The target is the Sulfolobus virus coat protein C-terminal domain-containing protein from an unclassified Thermoproteus, possibly represented here by a single domain.

Target sequence: MPKRKAPDNLVGETISRILDRCGVAGPMRATYHGFGRKIWSIAQKHGDQSSINDAIAQYQTHYGANPEILKIITESLLKLNYT

Starting antibody Fv, numbered sequentially along each chain: VH: QVQLQESGPGLVKPSETLSLTCTVSGGSIEEDEEWYGWIRQPPGKGLEWIGSIFSPVYTTYNPSLKSRVTISVDTSKNQFSLKMNSMTAADTAVYYCARLGARLNPKNPSGLTKWFEYWGQGTLVTVSS VL: QSALTQPPSVSGAPGQRVAISCTGSSANIGAGNEVHWYQQLPRTAPKLLIYGNSERASGVPDRFSGSQSGTSASLVITGLQPEDEADYFCQSYDNSLSAQVFGTGTKVTVL

This is the structural model for those sequences.
């Protein structure tokens, strides 16, 4: 398992594994991948917790995304960014 | 088949901290990205959920216990652990570790539905006065 | 007050049908939260029987079935066997408690 800063395809793979484990199917998978890319971009730059919280709220409110899945994706990608 | 085995002391003094470990075999905590959890059962009584972790870092706890409970993972040993502070006689119980199943419940979008799919055999923890 | 209430005991003769109720509220089953069922044989760990209201776990015979309606759920055992003598627990999520909750438990006795 990678312990280092990840290449781009590992981000997508990480999101896909989370979605598979949580039983997410259909068009909502693309929504969660979009969220993950946004979180990854925030983490790669100098985004703060406020920017992350805004993204979570946006996806929950405007796309009907499940808040627990959004949090799991966020924490997993933040861990991936620092290893 | 995934198997789980609890280990730790069977006797804890009042006010001290319980520390239990669950060893997972037939699966990988790091690679499988699964939910794991702890449940307890006082002798002759019902079941109480203590908390759960989605490996490696996302935890949820029973709010009635949250102030004194910590669940953590050691991926190198394929183990997850429970620490519970400030033990009292009321905490005497059989403690189970488990791997949970989960799925999205479209009727309630605020969270995942979760169930306890595989259980360890349980370990009795007695808090002596 | 328990969030999920079950009768303390039910009994039946071999071959009969027994039903175990799990009575919840608008905070749990009535909110659409699914119900799961466990069998606990004497001096053993619980074992998953039913998840997602009605799905049988692997290896569970089809004489076990689950259903949900309104704020309650039911586990039905048909063709009751001596080995079915055990404690049975329902489980769901309670929105008000923010917790996984288990029912009060039902002892099934085979006569």
């Amino acid at each position: 398992m990678p312990k280092r800063k990840a290449p781009d395809n590992l981000v997508g793979e990480t999101i896909s594994r989370i979605l598979d484990r949580c039983g997410v199917a259909g068009p909502m998978r693309a929504t969660y991948h979009g969220f993950g890319r946004k979180i990854w971009s925030i983490a790669q730059k100098h985004g703060d917790q406020s920017s992350i919280n805004d993204a979570i709220a946006q996806y929950q409110t405007h796309y009907g995304a499940n808040p627990e899945i959004l949090k799991i994706i966020t924490e997993s990608l933040l861990k991936l960014n620092y290893t | 088949q995934v198997q789980l085995q609890e280990s730790g002391p069977g006797l804890v003094k009042p006010s001290e901290t319980l520390s239990l470990t669950c060893t997972v075999s037939g699966g990988s905590i790091e690679e499988d990205e699964e939910w794991y959890g702890w449940i307890r059962q006082p002798p002759g009584k019902g079941l109480e959920w203590i908390g759960s972790i989605f490996s490696p870092v996302y935890t949820t706890y029973n709010p009635s216990l949250k102030s004194r409970v910590t669940i953590s993972v050691d991926t190198s040993k394929n183990q997850f652990s429970l620490k519970m502070n400030s033990m009292t006689a009321a905490d005497t119980a059989v403690y189970y570790c488990a791997r949970l199943g989960a799925r999205l419940n479209p009727k309630n979008p605020s969270g995942l539905t979760k169930w306890f799919e595989y259980w360890g055999q349980g370990t009795l923890v007695t808090v002596s006065s | 007050q328990s969030a999920l209430t079950q009768p303390p005991s039910v009994s039946g003769a071999p071959g009969q049908r027994v039903a175990i109720s799990c009575t919840g509220s608008s905070a749990n089953i009535g909110a659409g939260n699914e119900v799961h069922w466990y069998q606990q044989l004497p001096r053993t760990a619980p074992k998953l029987l039913i998840y997602g209201n009605s799905e049988r776990a692997s290896g569970v015979p089809d004489r076990f079935s689950g259903s949900q309606s309104g704020t309650s759920a039911s586990l039905v055992i048909t063709g009751l066997q001596p080995e079915d003598e055990a404690d049975y627990f329902c489980q769901s999520y309670d929105n008000s408690l923010s917790a996984q909750v288990f029912g009060t438990g039902t002892k099934v006795t085979v006569l």

All structures and outcomes below are computational predictions, and none has been checked by experiment.

## Mutant 1: CDR-H2

Heavy Val57Tyr + Tyr58Trp ranks lower than the starting design. Both substitutions enlarge neighbouring side chains in CDR-H2. Neither the starting design nor the mutant has a reliable modelled position on the target, so contacts cannot explain the difference. The starting design is retained.

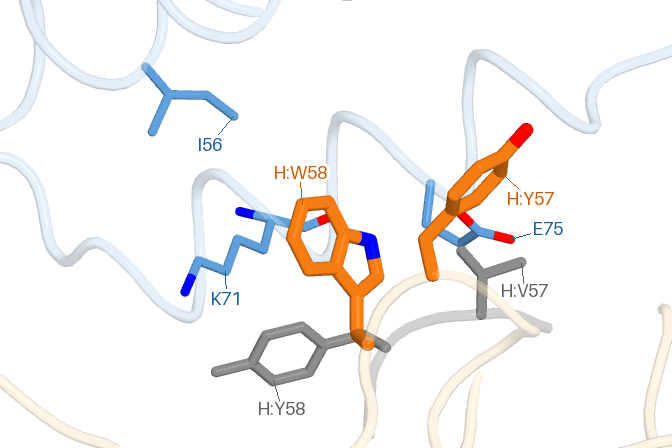
Heavy Val57Tyr + Tyr58Trp is shown near target Ile56, Lys71 and Glu75 with the old binder overlaid on the new pose, old side chains in gray, new ones in orange and target residues in blue. Each close-up shows one of several predicted models, with close polar atoms joined by dashes; the text follows the consensus of the predictions, so the two can differ.

## Mutant 2: CDR-H3

Heavy Leu104Arg also ranks lower than the starting design and is dropped. It replaces a hydrophobic side chain with a long, positively charged one. The placement of the antibody remains uncertain, leaving no dependable contacts to compare.

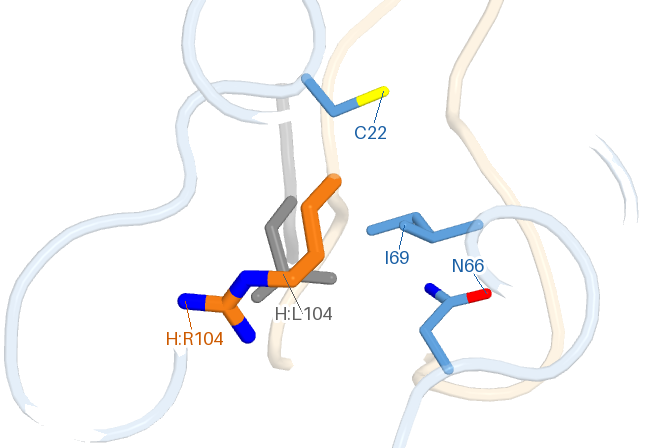
Heavy Leu104Arg is shown with target Cys22, Asn66 and Ile69.

## Mutant 3: CDR-H1 and CDR-H3

Heavy Glu33Tyr + Pro109His ranks higher than the starting design and becomes the best design so far. The antibody now has a well-defined modelled position. Heavy Tyr33 lies against target Thr14, Arg17 and Ile18 on one helix, while heavy His109 only grazes target Asn66. An aromatic ring is well suited to covering isoleucine and the aliphatic stem of arginine, but this paired change cannot show how much each substitution contributes.

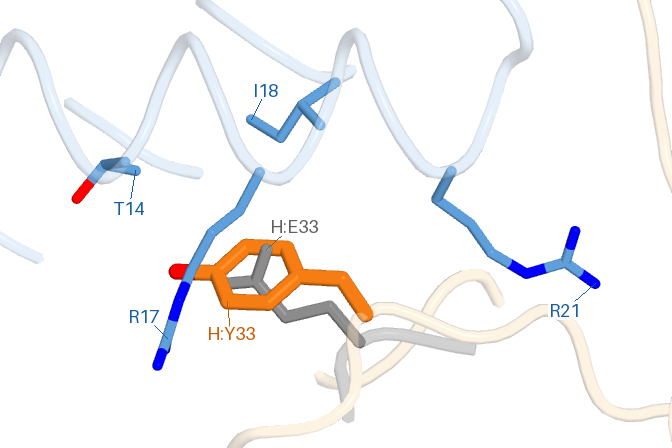
Heavy Glu33Tyr is shown with target Thr14, Arg17, Ile18 and Arg21.

## Mutant 4: CDR-H1

With heavy Glu34Ala, the design ranks higher again, and the substitution is carried forward. Heavy Glu34 rests against target Arg21 and forms a salt bridge with it, whereas alanine keeps only the packing. Heavy Phe54 also loses contact with target Ile18. These losses do not explain the gain, although a small neutral residue may be easier to accommodate here than a charged one.

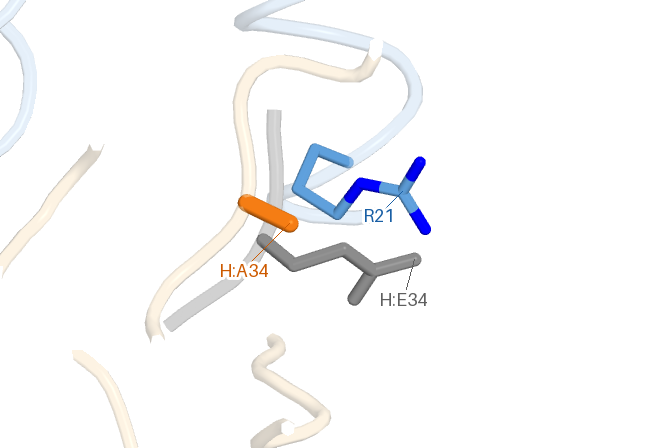
Heavy Glu34Ala is shown with target Arg21.

## Mutant 5: CDR-H1

Heavy Trp35Phe ranks about level with the best design so far and is not adopted. Tryptophan reaches target Arg21, Cys22 and Ile72, spanning two helices, while the smaller ring touches only Ile72. Heavy Ala34 also loses contact with target Arg21. New hydrogen bonds may compensate: heavy Tyr58 and the backbone of heavy Leu112 bond to target Glu68, and the backbone of heavy Gly111 bonds to target Asn66.

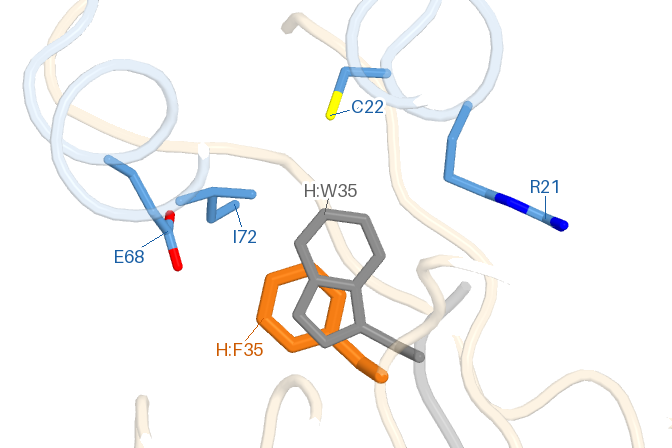
Heavy Trp35Phe is shown with target Arg21, Cys22, Glu68 and Ile72.

## Mutant 6: CDR-H3

Heavy Gly111Lys ranks higher and becomes the best design so far. Glycine and lysine both make only marginal contact with target Asn66, so the contacts offer no explanation. Replacing glycine may restrict the flexibility of the loop, but that is conjecture.

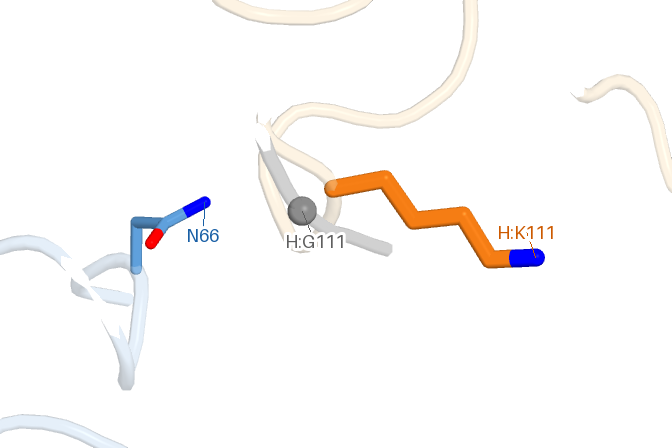
Heavy Gly111Lys is shown with target Asn66.

## Mutant 7: CDR-H2 and CDR-H3

The pair heavy Phe54Tyr + Leu104Glu ranks lower than the best design so far and is discarded. Either ring at heavy position 54 sits against target Ile72. Heavy Glu104 preserves the leucine's main-chain hydrogen bond with target Cys22 and its packing against target Val24 and Ile69, but loses contact with target Asn66. A carboxylate is plausibly a poor match for valine and isoleucine, though the decline cannot be assigned to either substitution from this mutant.

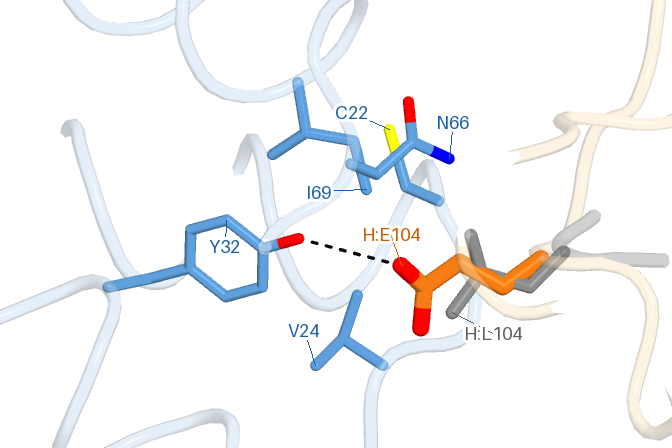
Heavy Leu104Glu is shown with target Cys22, Val24, Tyr32, Asn66 and Ile69.

## Mutant 8: CDR-H2

On its own, heavy Phe54Tyr ranks lower than the best design so far, so phenylalanine stays. The tyrosine still contacts target Ile72, but heavy Tyr58 no longer does. The added hydroxyl may fit poorly in this hydrophobic spot and disturb the neighbouring ring. Because this substitution is unfavorable by itself, the effect of heavy Leu104Glu in the previous mutant remains unresolved.

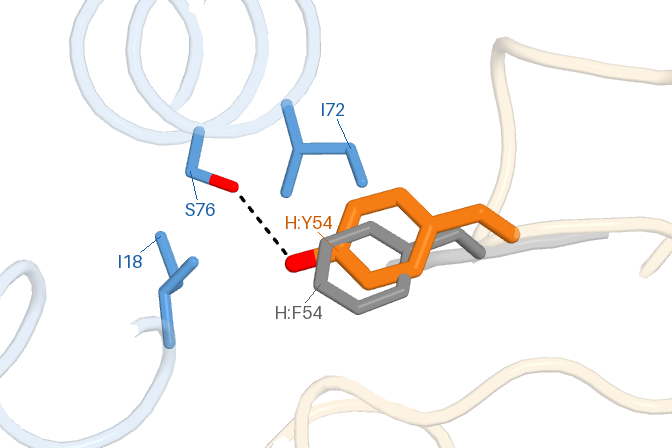
Heavy Phe54Tyr is shown with target Ile18, Ile72 and Ser76.

## Mutant 9: CDR-H2 and CDR-H3

Heavy Tyr58Arg + Ala102Lys ranks far lower than the best design so far and is rejected. Before the change, heavy Tyr58 lies across target Glu68, Lys71 and Ile72, and heavy Ala102 just brushes target Arg21 and Cys22. Afterwards, the antibody can no longer be placed reliably. Each substitution introduces a long positive side chain where a basic target residue lies close by. Repulsion, crowding or loss of the aromatic ring could be responsible, and the two changes are not separated.

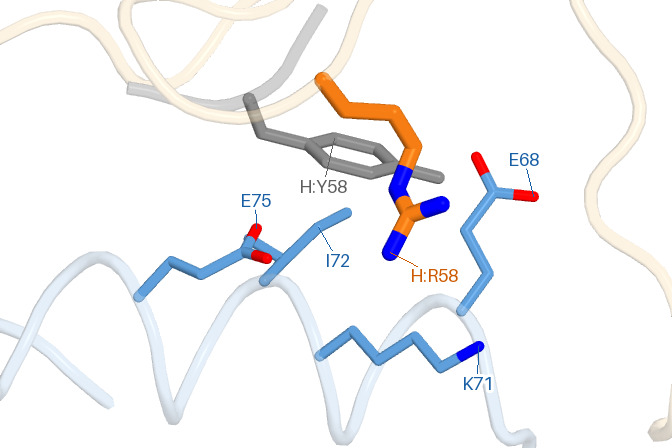
Heavy Tyr58Arg is shown with target Glu68, Lys71, Ile72 and Glu75.

## Mutant 10: CDR-H1

Heavy Glu31Met leaves the ranking essentially unchanged, and glutamate is kept. Both residues hydrogen-bond to target Arg17 through their backbone. That interaction needs no particular side chain, which probably explains the tolerance.

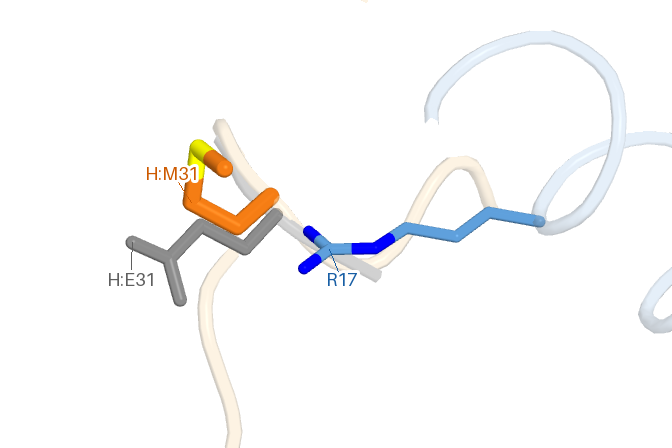
Heavy Glu31Met is shown with target Arg17.

## Mutant 11: CDR-H2

Heavy Tyr58His ranks lower than the best design so far and is not retained. Histidine keeps the packing against target Glu68 and Ile72 but loses target Lys71. Both it and heavy Trp35 gain hydrogen bonds to target Glu68. Elsewhere, the backbone bonds from heavy Glu31 to target Arg17 and from heavy His109 to target Asn66 disappear, as does the packing of heavy Leu112 against target Glu68. The smaller, more polar ring appears to cover this helix less well, and the new bonds do not seem to repay the wider losses.

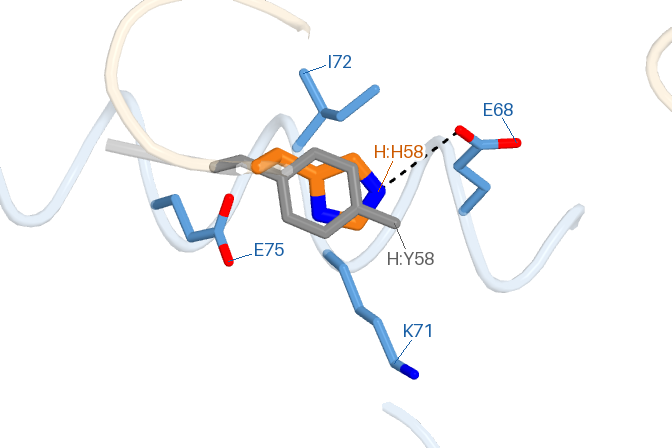
Heavy Tyr58His is shown with target Glu68, Lys71, Ile72 and Glu75.

## Mutant 12: CDR-H1 and CDR-H3

Heavy Asp32Tyr + Leu112Gln ranks about the same as the best design so far, and neither substitution is kept. Heavy position 32 loses its backbone hydrogen bond to target Arg21, and the tyrosine makes only slight contact with target Arg17. Heavy Leu112 packs against target Cys22, Glu68 and Ile69, whereas glutamine packs only against Ile69 and hydrogen-bonds to the backbone of Cys22.

Other contacts shift as well. Heavy Glu31 exchanges its backbone bond to target Arg17 for a salt bridge with target Arg21, and heavy Trp35 trades target Cys22 for Glu68. Heavy Phe54 gains target Ile18, while heavy Ala34 loses target Arg21. The gains and losses appear to balance.

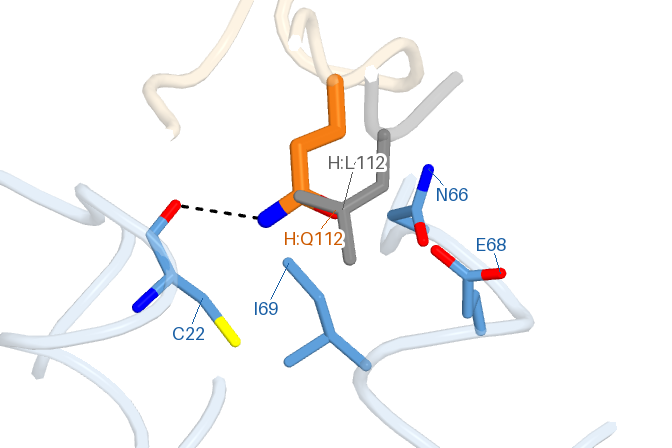
Heavy Leu112Gln is shown with target Cys22, Asn66, Glu68 and Ile69.

## Mutant 13: CDR-H2 and CDR-H3

Heavy Pro56Asp + Asn108Asp ranks higher, and both substitutions enter the best design so far. Proline only packs against target Lys79, while heavy Asp56 adds a salt bridge to that contact. Heavy Glu30 also pairs with target Lys79, and heavy Phe54 gains contact with target Ile18. Heavy position 108 has no persistent target contact before or after. Charge pairing at target Lys79 is a plausible reason for the gain, although neither substitution is tested alone.

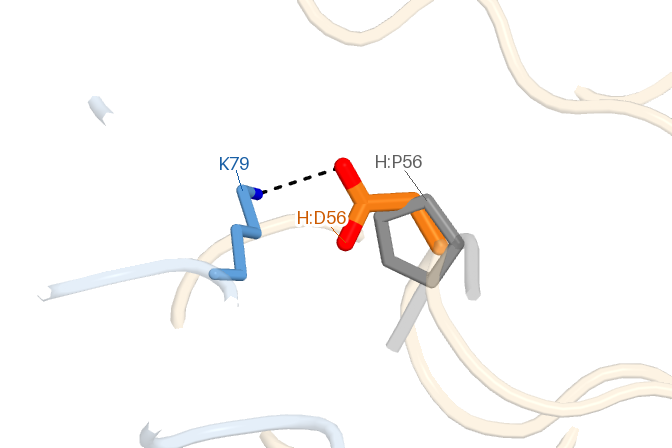
Heavy Pro56Asp is shown with target Lys79.

## Mutant 14: CDR-H2 and CDR-H3

For heavy Asp56Tyr + Arg103Pro, the design ranks far lower than the best design so far, and the pair is dropped. The modelled position of the antibody becomes unreliable. Tyrosine cannot reproduce the salt bridge between heavy Asp56 and target Lys79. Heavy Arg103 only skims target Cys22, but proline could distort the backbone beside heavy Leu104, which hydrogen-bonds to that residue. Either change, or both, may account for the decline.

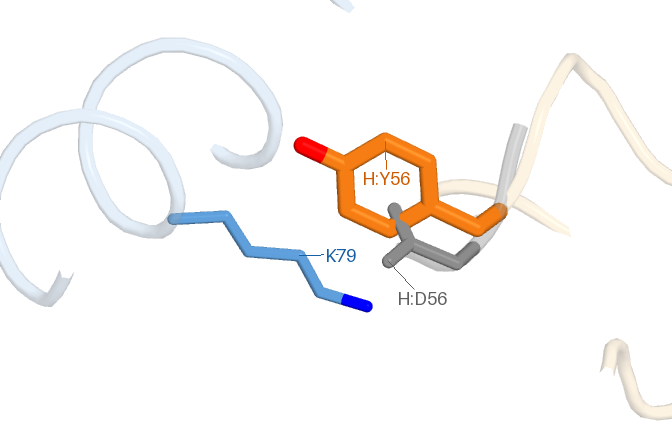
Heavy Asp56Tyr is shown with target Lys79.

## Mutant 15: CDR-H1

Heavy Tyr33Glu, which restores the starting residue, ranks far lower than the best design so far, and tyrosine is retained. Heavy Tyr33 hydrogen-bonds to target Thr14 and packs against target Thr14, Arg17 and Ile18. Glutamate keeps contact with target Arg17 and Ile18, preserves the backbone bond to target Arg21 and adds a salt bridge with Arg17, but it loses Thr14 entirely. This single substitution isolates the value of tyrosine here. Its broad ring and hydroxyl evidently suit the site better than a complementary charge.

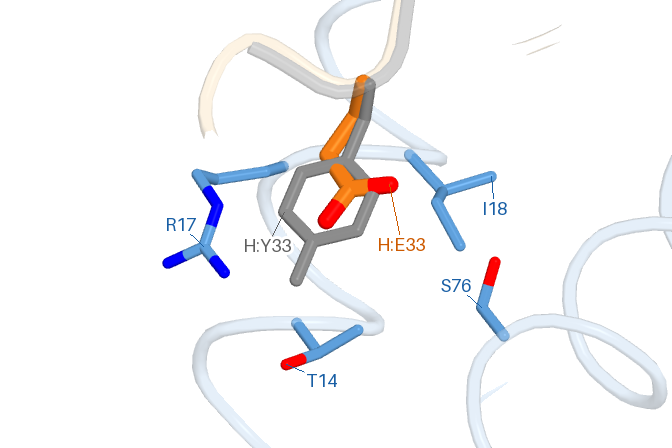
Heavy Tyr33Glu is shown with target Thr14, Arg17, Ile18 and Ser76.

## Final design

The best design overall is mutant 13, which carries heavy Glu33Tyr + Glu34Ala + Pro56Asp + Asn108Asp + Pro109His + Gly111Lys and an unchanged light chain. It ranks far higher than the starting design, and its interface is predicted with confidence.

Final sequence: VH: QVQLQESGPGLVKPSETLSLTCTVSGGSIEEDYAWYGWIRQPPGKGLEWIGSIFSDVYTTYNPSLKSRVTISVDTSKNQFSLKMNSMTAADTAVYYCARLGARLNPKDHSKLTKWFEYWGQGTLVTVSS VL: QSALTQPPSVSGAPGQRVAISCTGSSANIGAGNEVHWYQQLPRTAPKLLIYGNSERASGVPDRFSGSQSGTSASLVITGLQPEDEADYFCQSYDNSLSAQVFGTGTKVTVL

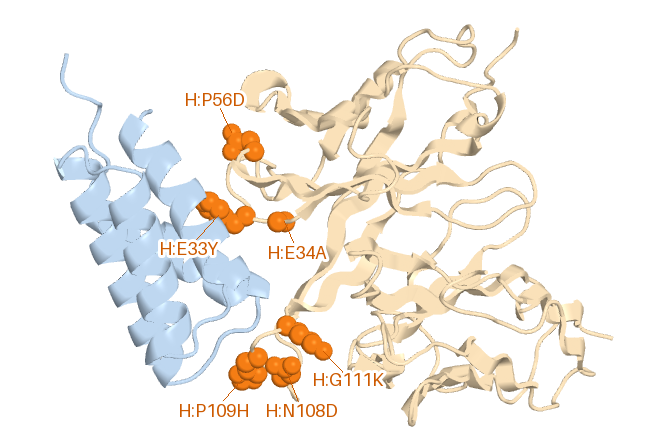
The final complex is shown with the target in pale blue, the binder in pale orange and the side chains that differ from the start as orange spheres.

## What the predictions favor

The predictions favor heavy-chain aromatic residues laid across two target helices. The clearest preference is for tyrosine at heavy position 33, against target Thr14, Arg17 and Ile18. Phenylalanine is preferred to tyrosine at heavy 54, against target Ile18 and Ile72, and tyrosine to histidine at heavy 58, against target Lys71 and Ile72. Heavy 35 accepts tryptophan or phenylalanine, and the adjacent heavy 34 does better with alanine than glutamate.

Around these rings, heavy Leu104 and Leu112 cover the region of target Cys22, and heavy Val57 meets target Glu75 and Lys79. Heavy Glu30 and Asp56 pair with target Lys79, and heavy Lys114 with target Glu68, although none of these pairings is tested in isolation. Backbone hydrogen bonds tie CDR-H1 to target Arg17 and Arg21, and CDR-H3 to target Cys22 and Asn66. Lysine is favored over glycine at heavy 111 for reasons the contacts do not reveal.

The predictions argue against making the rings at heavy 54 and 58 more polar, and against giving up heavy Tyr33 for a salt bridge. Paired substitutions also suggest caution with proline at heavy 103, loss of the acid at heavy 56, and added positive charge near target Lys71 or Arg21, the latter already having heavy Arg99 close by.